Biochemist: How does a binder grip a surface where acidic and basic side chains lie side by side among greasy patches? Burying a charge costs it its water, so it needs a suitable partner in return. That is the problem posed by this DUF6883 domain-containing protein from Solirubrobacterales.

The target sequence is: MSWPPIVGDRLPRAAEAFGITEKLVTYSLNIDHPDGGPKAKGFEQILGITLADVDHLAKTLCREVLDAVITNVRDNAPFGFVCGVRLPVTGLRERSDRVIVIQTAWHLEHADDRPRLVTAYISG

The starting binder, a nanobody, is: QVQLVESGGGLVQAGGSLRLSCAASGFIFSKIDMRWYRQAPGKEREWVAAILAKSGSAYYADSVKGRFTISRDNAKNTVYLQMNSLKPEDTAVYYCNVDTARNPDRTVYYWGQGTQVTVSA

Here is the predicted structure of the unmutated complex.
């Protein structure tokens, strides 16, 4: 695996990614979070996904990240890099006919580390 | 530098209780969210609970909801995990974890050394 991560490569150790449920519950699907609330509103309005659907979204992210490629890399010195990955997500219920490519960010602190979810959101 | 020291682990019978502590230093504790993770032998670390600094709101993994309570004491720079109704499945090394980055799109996280919890049938 190369270090630093490179745009166009797959996310290193994507099958072992972690922190997904934690970040979705506490931040990206948390309507009451001061910085995450707007992201949570976007998931609900555009895809019909709320905190009640966290297990569904977490499984979707775990599956989709396996084949995704890095679209941007931000230096997070001295704590490694944050890699951007774009993932398709199908909506729920009244939005089930909709697929949106969402933005996700994954932290790699050291070479050979498991990627940790930092954020997930619908860009507008 | 950032230090996280867990304590309070031990051997307990199923149905029993333990209270874990994590003493933190090297950052402004009152402004930083705190987390507990655990790792059973041969398994990956899994998230257990989190407590937000700003709102004080607590969040839990489904497997521990209703049995565990996370809390913090900003005067003592300490986060706690009260574990009730313990099951053998709760046997793990418990780690506290902090991400000291202010911006959610940046992350700087640290782990403690962990404290062993063993729940006997």
């Amino acid at each position: 695996m190369s270090w630093p991560p490179i745009v166009g490569d797959r996310l290193p150790r994507a099958a072992e990614a972690f922190g997904i449920t934690e970040k979705l519950v506490t931040y990206s699907l948390n309507i009451d979070h001061p910085d995450g609330g707007p992201k949570a509103k976007g998931f609900e309005q555009i895809l019909g996904i709320t905190l009640a659907d966290v297990d569904h979204l977490a499984k979707t992210l775990c599956r989709e990240v396996l084949d995704a490629v890095i679209t941007n890399v931000r230096d997070n010195a001295p704590f490694g890099f944050v890699c951007g990955v774009r993932l398709p997500v199908t909506g729920l219920r009244e939005r089930s006919d909709r697929v949106i490519v969402i933005q996700t960010a994954w932290h790699l602190e050291h070479a050979d580390d498991r990627p940790r979810l930092v954020t997930a959101y619908i860009s507008g | 530098q950032v230090q996280l020291v867990e304590s309070g682990g031990g051997l307990v019978q199923a149905g029993g209780s333990l209270r874990l502590s994590c003493a933190a230093s090297g950052f402004i504790f009152s402004k930083i969210d705190m987390r507990w993770y655990r790792q059973a032998p041969g398994k990956e670390r899994e998230w257990v609970a989190a407590i937000l600094a700003k709102s004080g709101s607590a969040y839990y993994a489904d497997s521990v909801k209703g049995r565990f309570t996370i809390s913090r004491d900003n005067a003592k720079n300490t986060v706690y995990l009260q574990m009730n109704s313990l099951k053998p499945e709760d046997t793990a090394v418990y780690y506290c974890n902090v991400d000291t980055a202010r911006n959610p799109d940046r992350t700087v996280y640290y782990w403690g050394q962990g404290t062993q919890v063993t729940v006997s049938a």

Structural biologist: Every structure here is a modeled complex, and every binding outcome is a prediction rather than a measurement. Numbering runs sequentially along each chain, not by an antibody scheme. All mutations are in the binder, and each candidate is compared with the parent sequence, the best design so far.

Biochemist: What happens with D99N and Y109F in CDR3?

Structural biologist: D99 grazes target R116, while Y109 packs against it. The pair is predicted to diminish binding sharply, and no reliable pose emerges. Losing a charge or a hydroxyl near that arginine could matter, but the two effects can't be separated.

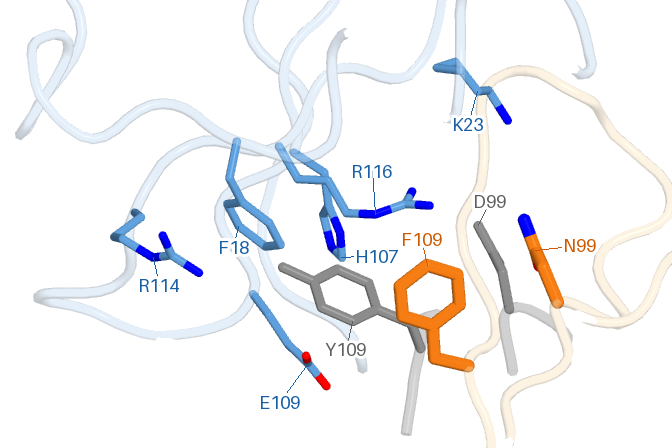
Y109F and D99N near target K23, R114 and R116, with old side chains gray, new ones orange and target residues blue. Dashes in these pictures mark polar contacts in a single prediction; a bond that most other predictions lack is treated as absent in the text.

Biochemist: And A101S with T107P, in the same loop?

Structural biologist: A101 has no steady partner. T107 rests on target H107 and V118, and its backbone hydrogen-bonds to target N76. Predicted affinity is essentially unchanged, so the parent sequence stays. Proline keeps those contacts and adds target V82, while S101 stays unengaged. The threonine hydroxyl seems dispensable.

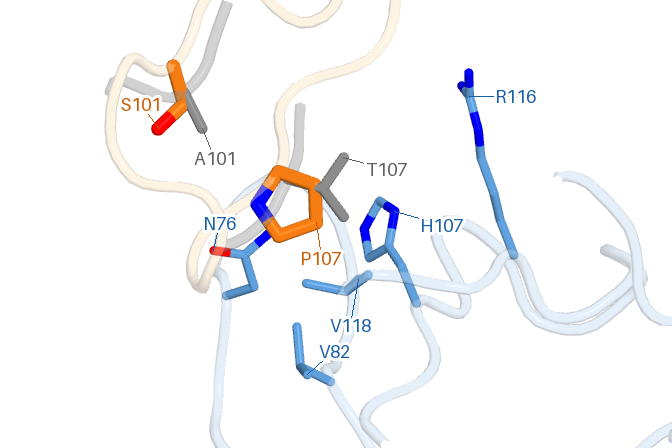
T107P and A101S, with target N76, V82, H107 and V118.

Biochemist: What about two glutamates, D105E and Y109E?

Structural biologist: D105 brushes target R74 and V82, and Y109 lies against target R116. The calculation has no real preference, and neither mutation is kept. Position 105 stays marginal, while the binder's E109 packs on R116 and forms a salt bridge, perhaps compensating for the lost ring.

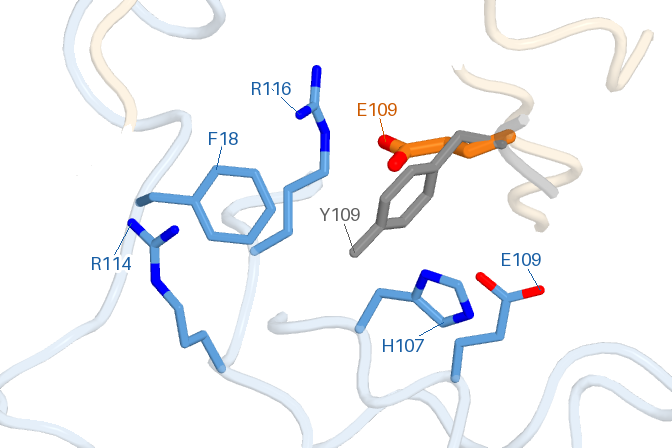
Y109E, with target F18, H107, R114 and R116.

Biochemist: How does R106P with Y109D fare?

Structural biologist: R106 skims target D75, N76 and V118, and Y109 again starts on target R116. This candidate is expected to reduce affinity, and its placement is uncertain. Aspartate may be too short to do what glutamate does, or proline may distort the loop.

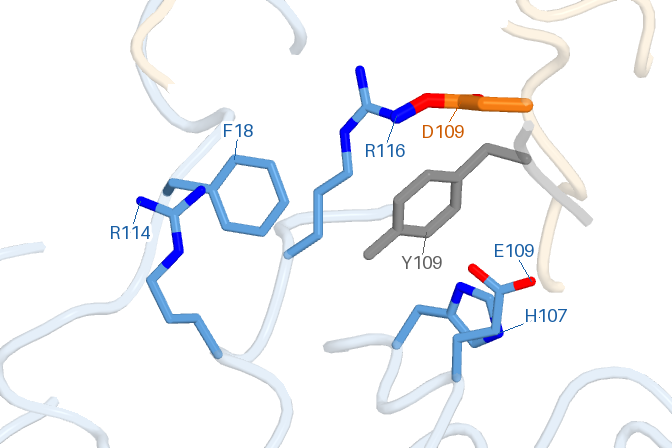
Y109D, with target F18, H107, R114 and R116.

Biochemist: And P104L with Y110Q?

Structural biologist: Both CDR3 residues meet target aromatics: P104 lies on Y27, and Y110 on F79. By the model, the candidate is less likely to bind. There is no dependable pose to inspect, though giving up proline's rigidity and tyrosine's flat face could plausibly weaken that packing.

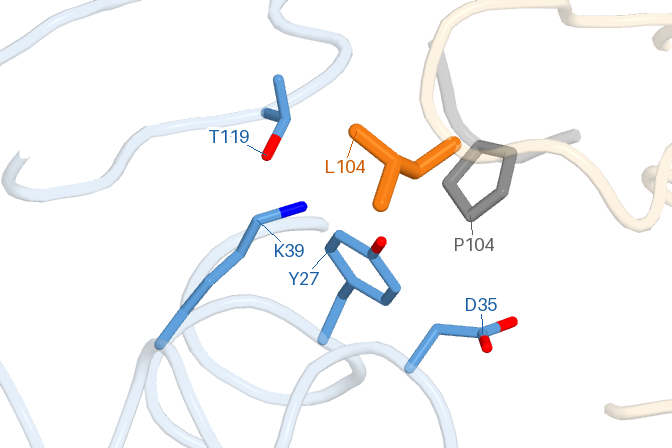
P104L, with target Y27, D35, K39 and T119.

Biochemist: What do D33P, A58T, Y59W and D105I do together?

Structural biologist: D33 in CDR1 and A58 in CDR2 lack steady contacts. Y59, also in CDR2, packs on target V25 and T26 and hydrogen-bonds to target N30, while D105 hardly reaches target R74 and V82. The set is predicted to boost binding and becomes the parent sequence.

W59 now covers target V25, L51 and V54, P33 meets target T26, and I105 packs on target V82; T58 has no steady partner. The backbone of framework R45 also gains a hydrogen bond to target R114. Extra nonpolar burial is a reasonable explanation, but no single mutation can claim it.

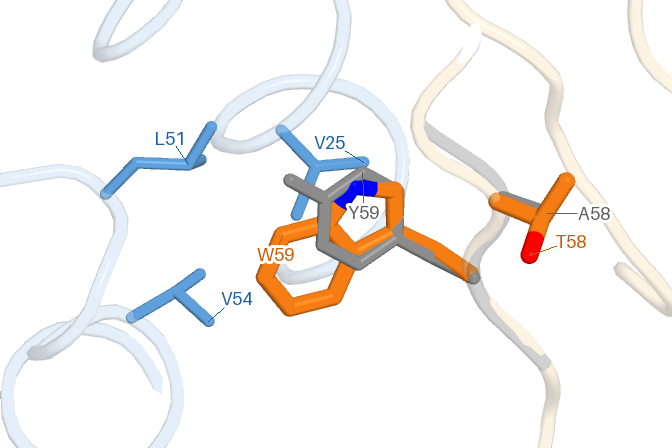
Y59W and A58T, with target V25, L51 and V54 and the old binder laid onto the new pose.

Biochemist: From that parent, what about R35K and L52G?

Structural biologist: R35 in CDR1 forms a salt bridge with target E22 and a hydrogen bond with target T26, packing on both despite the like charge of target K23 nearby. L52 in CDR2 also leans on T26. The calculation strongly disfavors the pair and settles on no convincing pose. Lysine keeps the charge but lacks arginine's broad hydrogen-bonding tip, and glycine removes leucine's packing; either could be responsible.

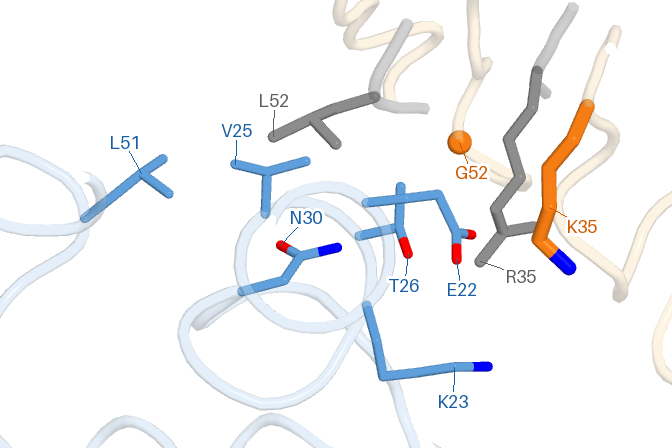
R35K and L52G, with target E22, K23, V25 and T26.

Biochemist: And S55G with Y109N?

Structural biologist: S55 in CDR2 just brushes target D32. In this parent, Y109 hydrogen-bonds to target E22 as well as packing on target R116. A large drop in affinity is expected, with no trustworthy pose. Asparagine is probably too short to serve both partners, though glycine could also loosen CDR2.

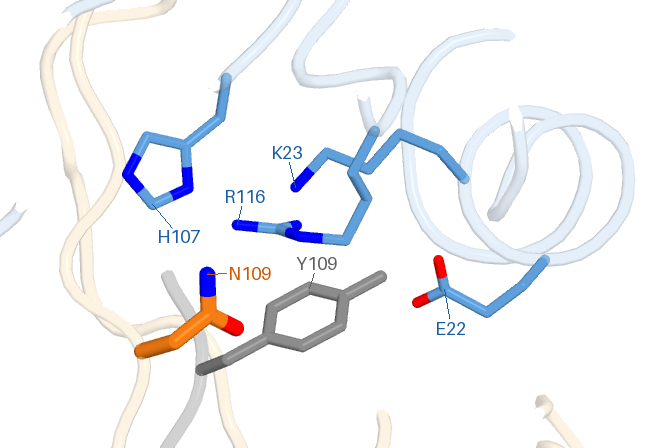
Y109N, with target E22, K23, H107 and R116.

Biochemist: What if Y109L comes with K31R?

Structural biologist: K31 in CDR1 has no steady contact, while Y109 spans target E22 and R116. The combination is predicted to diminish binding. R31 stays unengaged, and L109 still packs on R116 but cannot hydrogen-bond to E22. Binder R35 also loses its packing on target T26. Nonpolar bulk alone appears insufficient at 109.

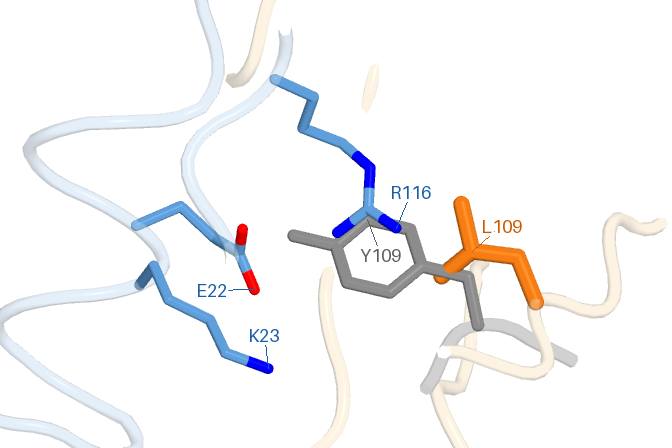
Y109L, with target E22, K23 and R116.

Biochemist: How about R35H with A50S?

Structural biologist: R35 holds target E22 and T26, and A50 in CDR2 lightly touches target V25 and T26. This candidate is far less likely to bind, by the model, and cannot be placed with confidence. Histidine is shorter and mostly uncharged, so it would probably forfeit the salt bridge, although the serine may contribute too.

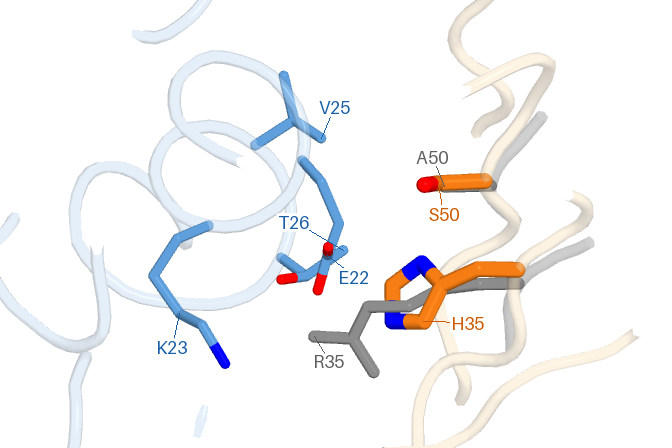
R35H and A50S, with target E22, K23, V25 and T26.

Biochemist: And L52T with W59F, both in CDR2?

Structural biologist: L52 sits on target T26, and W59 on target V25, L51 and V54. Together the mutations are expected to reduce affinity greatly, leaving no reliable pose. Both side chains shrink, which may leave this surface poorly covered, but I can't assign the loss to either alone.

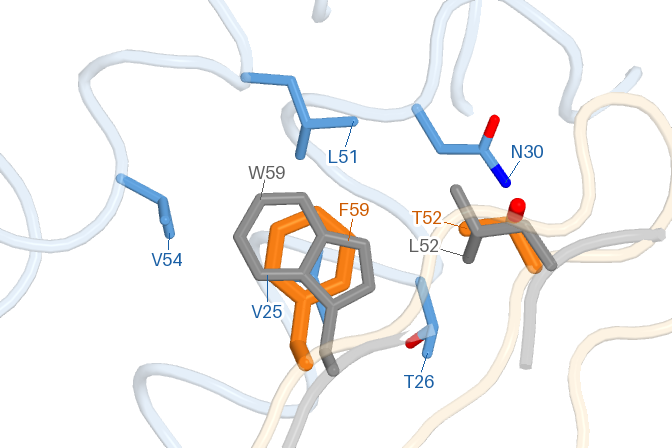
W59F and L52T, with target V25, T26, L51 and V54.

Biochemist: What comes of I32N and T107G?

Structural biologist: In this parent, neither I32 in CDR1 nor T107 in CDR3 touches the target steadily. The calculation favors the pair, which is carried forward. N32 remains unengaged and G107 only grazes target R116, but framework Y37 gains packing on target F18, and Y109 on target K23. Glycine may let the loop settle differently; the mutated residues' own contacts don't explain the gain.

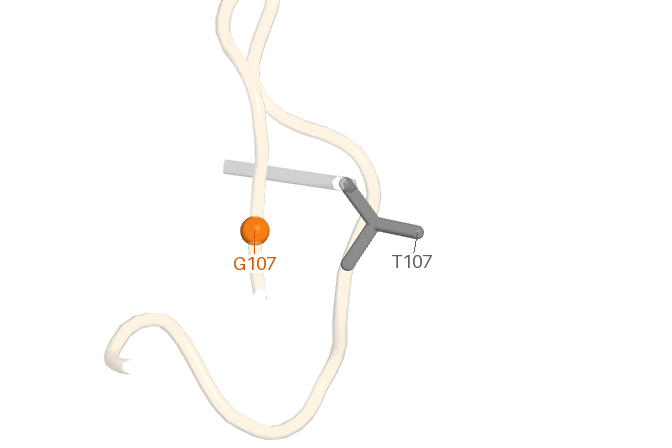
T107G, with no target residue close enough to be drawn.

Biochemist: What about two tyrosines, R35Y and R106Y?

Structural biologist: R35 still pairs with target E22 and T26, while R106 sits near the like charge of target R74. Predicted binding falls steeply. Y35 preserves the packing and the T26 hydrogen bond but loses the salt bridge, and Y106 packs on R74. Binder Y109 also loses its hydrogen bond to E22 and its packing on target K23. Disrupting the network around E22 likely outweighs any relief of repulsion.

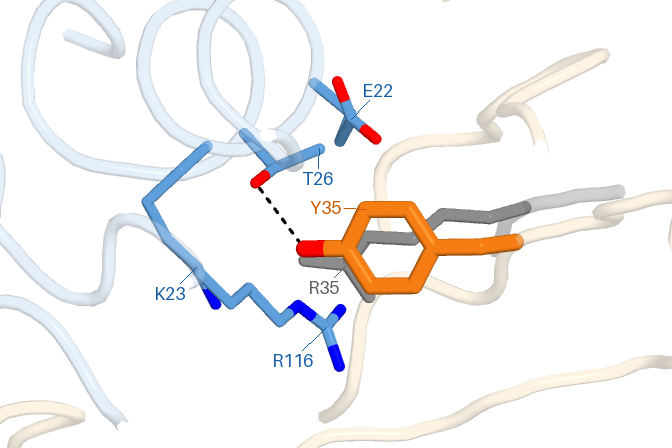
R35Y, with target E22, K23, T26 and R116.

Biochemist: And I105R with Y109A?

Structural biologist: I105 packs on target R74, V82 and T119. Y109 lies against target E22, K23 and R116, hydrogen-bonding to the glutamate. The candidate is disfavored by the calculation. R105 barely reaches target N76, and A109 barely reaches R116. Binder D99 gains a salt bridge to R116, and the loop makes new backbone hydrogen bonds, but these apparently don't repay the lost packing.

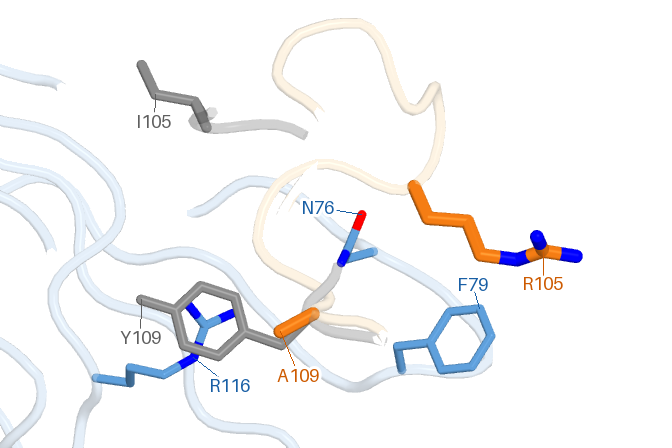
I105R and Y109A, with target N76, F79 and R116 and the old binder laid onto the new pose.

Biochemist: How does W59Y with R102E turn out?

Structural biologist: W59 covers target V25, L51 and V54, and R102 in CDR3 packs on target D35 and forms a salt bridge with it. The pair is expected to enhance affinity and becomes the parent sequence. Yet Y59 retains only V25, E102 has no steady partner, and binder P104 and I105 lose packing on target Y27 and V82, respectively. The backbone of G107 gains a hydrogen bond to target R116, hinting at a repositioned loop, but the contacts don't readily explain the result.

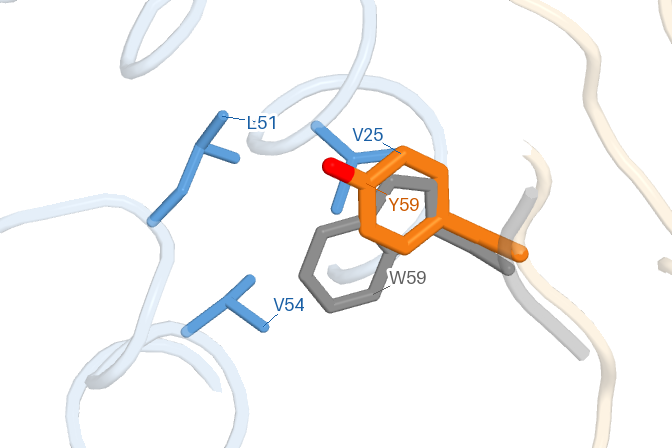
W59Y, with target V25, L51 and V54.

Biochemist: What about D99F and G107N?

Structural biologist: D99 now forms a salt bridge with target K23, and G107 has that backbone bond to target R116. By the model, binding becomes much less likely. F99 only brushes K23, whereas N107 keeps the backbone bond, hydrogen-bonds to target N76 and packs on target V82. Leaving the lysine without its acidic partner is the likelier cost, though replacing glycine could strain the loop.

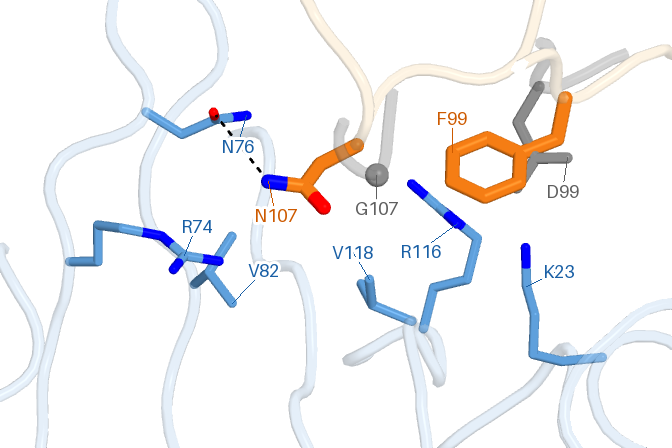
G107N and D99F, with target K23, N76, V82 and R116.

Biochemist: And Y59W with T100V?

Structural biologist: Y59 packs only on target V25, and T100 in CDR3 has no steady contact. These mutations are predicted to boost binding, and both are kept. W59 regains target L51 and V54, while V100 stays unengaged. Binder P33 now also meets target H33, and binder A101 and E102 pack on target P34. The larger ring probably suits the nonpolar patch, although valine may help by shaping CDR3.

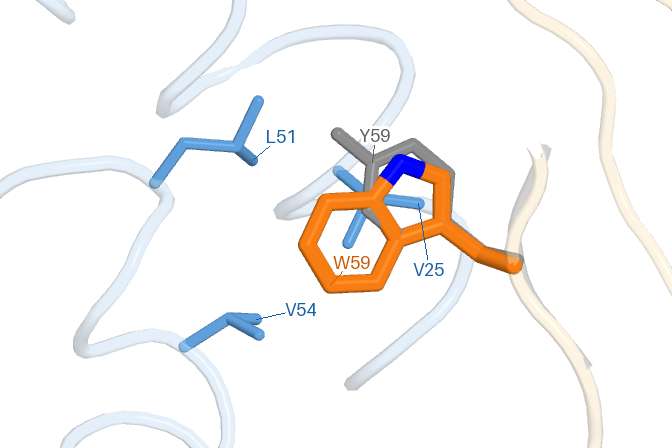
Y59W, with target V25, L51 and V54.

Biochemist: Which design comes out best overall?

Structural biologist: That candidate does. It carries I32N, D33P, A58T, Y59W, T100V, R102E, D105I and T107G, has a confidently modeled interface, and is predicted to bind far better than the starting nanobody.

Its sequence is: QVQLVESGGGLVQAGGSLRLSCAASGFIFSKNPMRWYRQAPGKEREWVAAILAKSGSTWYADSVKGRFTISRDNAKNTVYLQMNSLKPEDTAVYYCNVDVAENPIRGVYYWGQGTQVTVSA

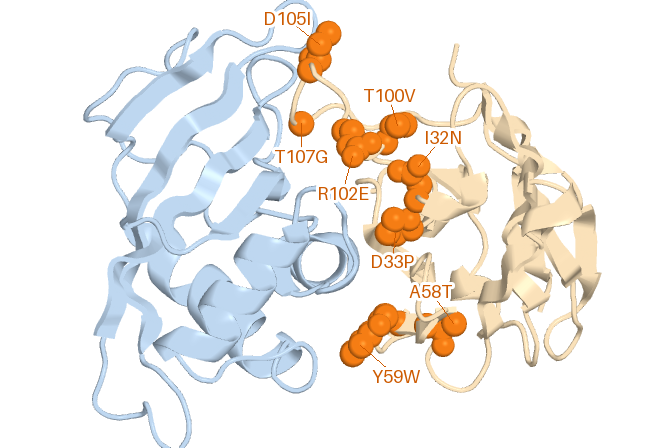
The whole final complex, with the target pale blue, the binder pale orange and side chains that differ from the start as orange spheres.

Biochemist: So what does this target want from a binder?

Structural biologist: The predictions favor a polar network around target E22 and K23. Binder R35 supplies a long cation for the glutamate, Y37 and Y109 hydrogen-bond to it, and D99 pairs with the lysine. Position 109 seems to need length and a polar tip: tyrosine also packs on target R116, and only glutamate, in the starting background, replaces it without a predicted loss.

Around that network, the models favor nonpolar cover from the binder: W59 on target V25, L51 and V54, P33 and L52 on target T26, and I105 and V108 on target F79. Glycine at 107 lends its backbone to target R116. The framework contributes too, with W47 on target T21 and E22, and E44 pairing with target R13 and R114.

The calculations argue against replacing binder R35 or D99, shrinking L52, or putting a short or purely nonpolar residue at 109, although each of those mutations comes with a companion that may share the blame. They also caution against chasing individual contacts, since a candidate can gain a salt bridge and be disfavored, or lose one and be favored.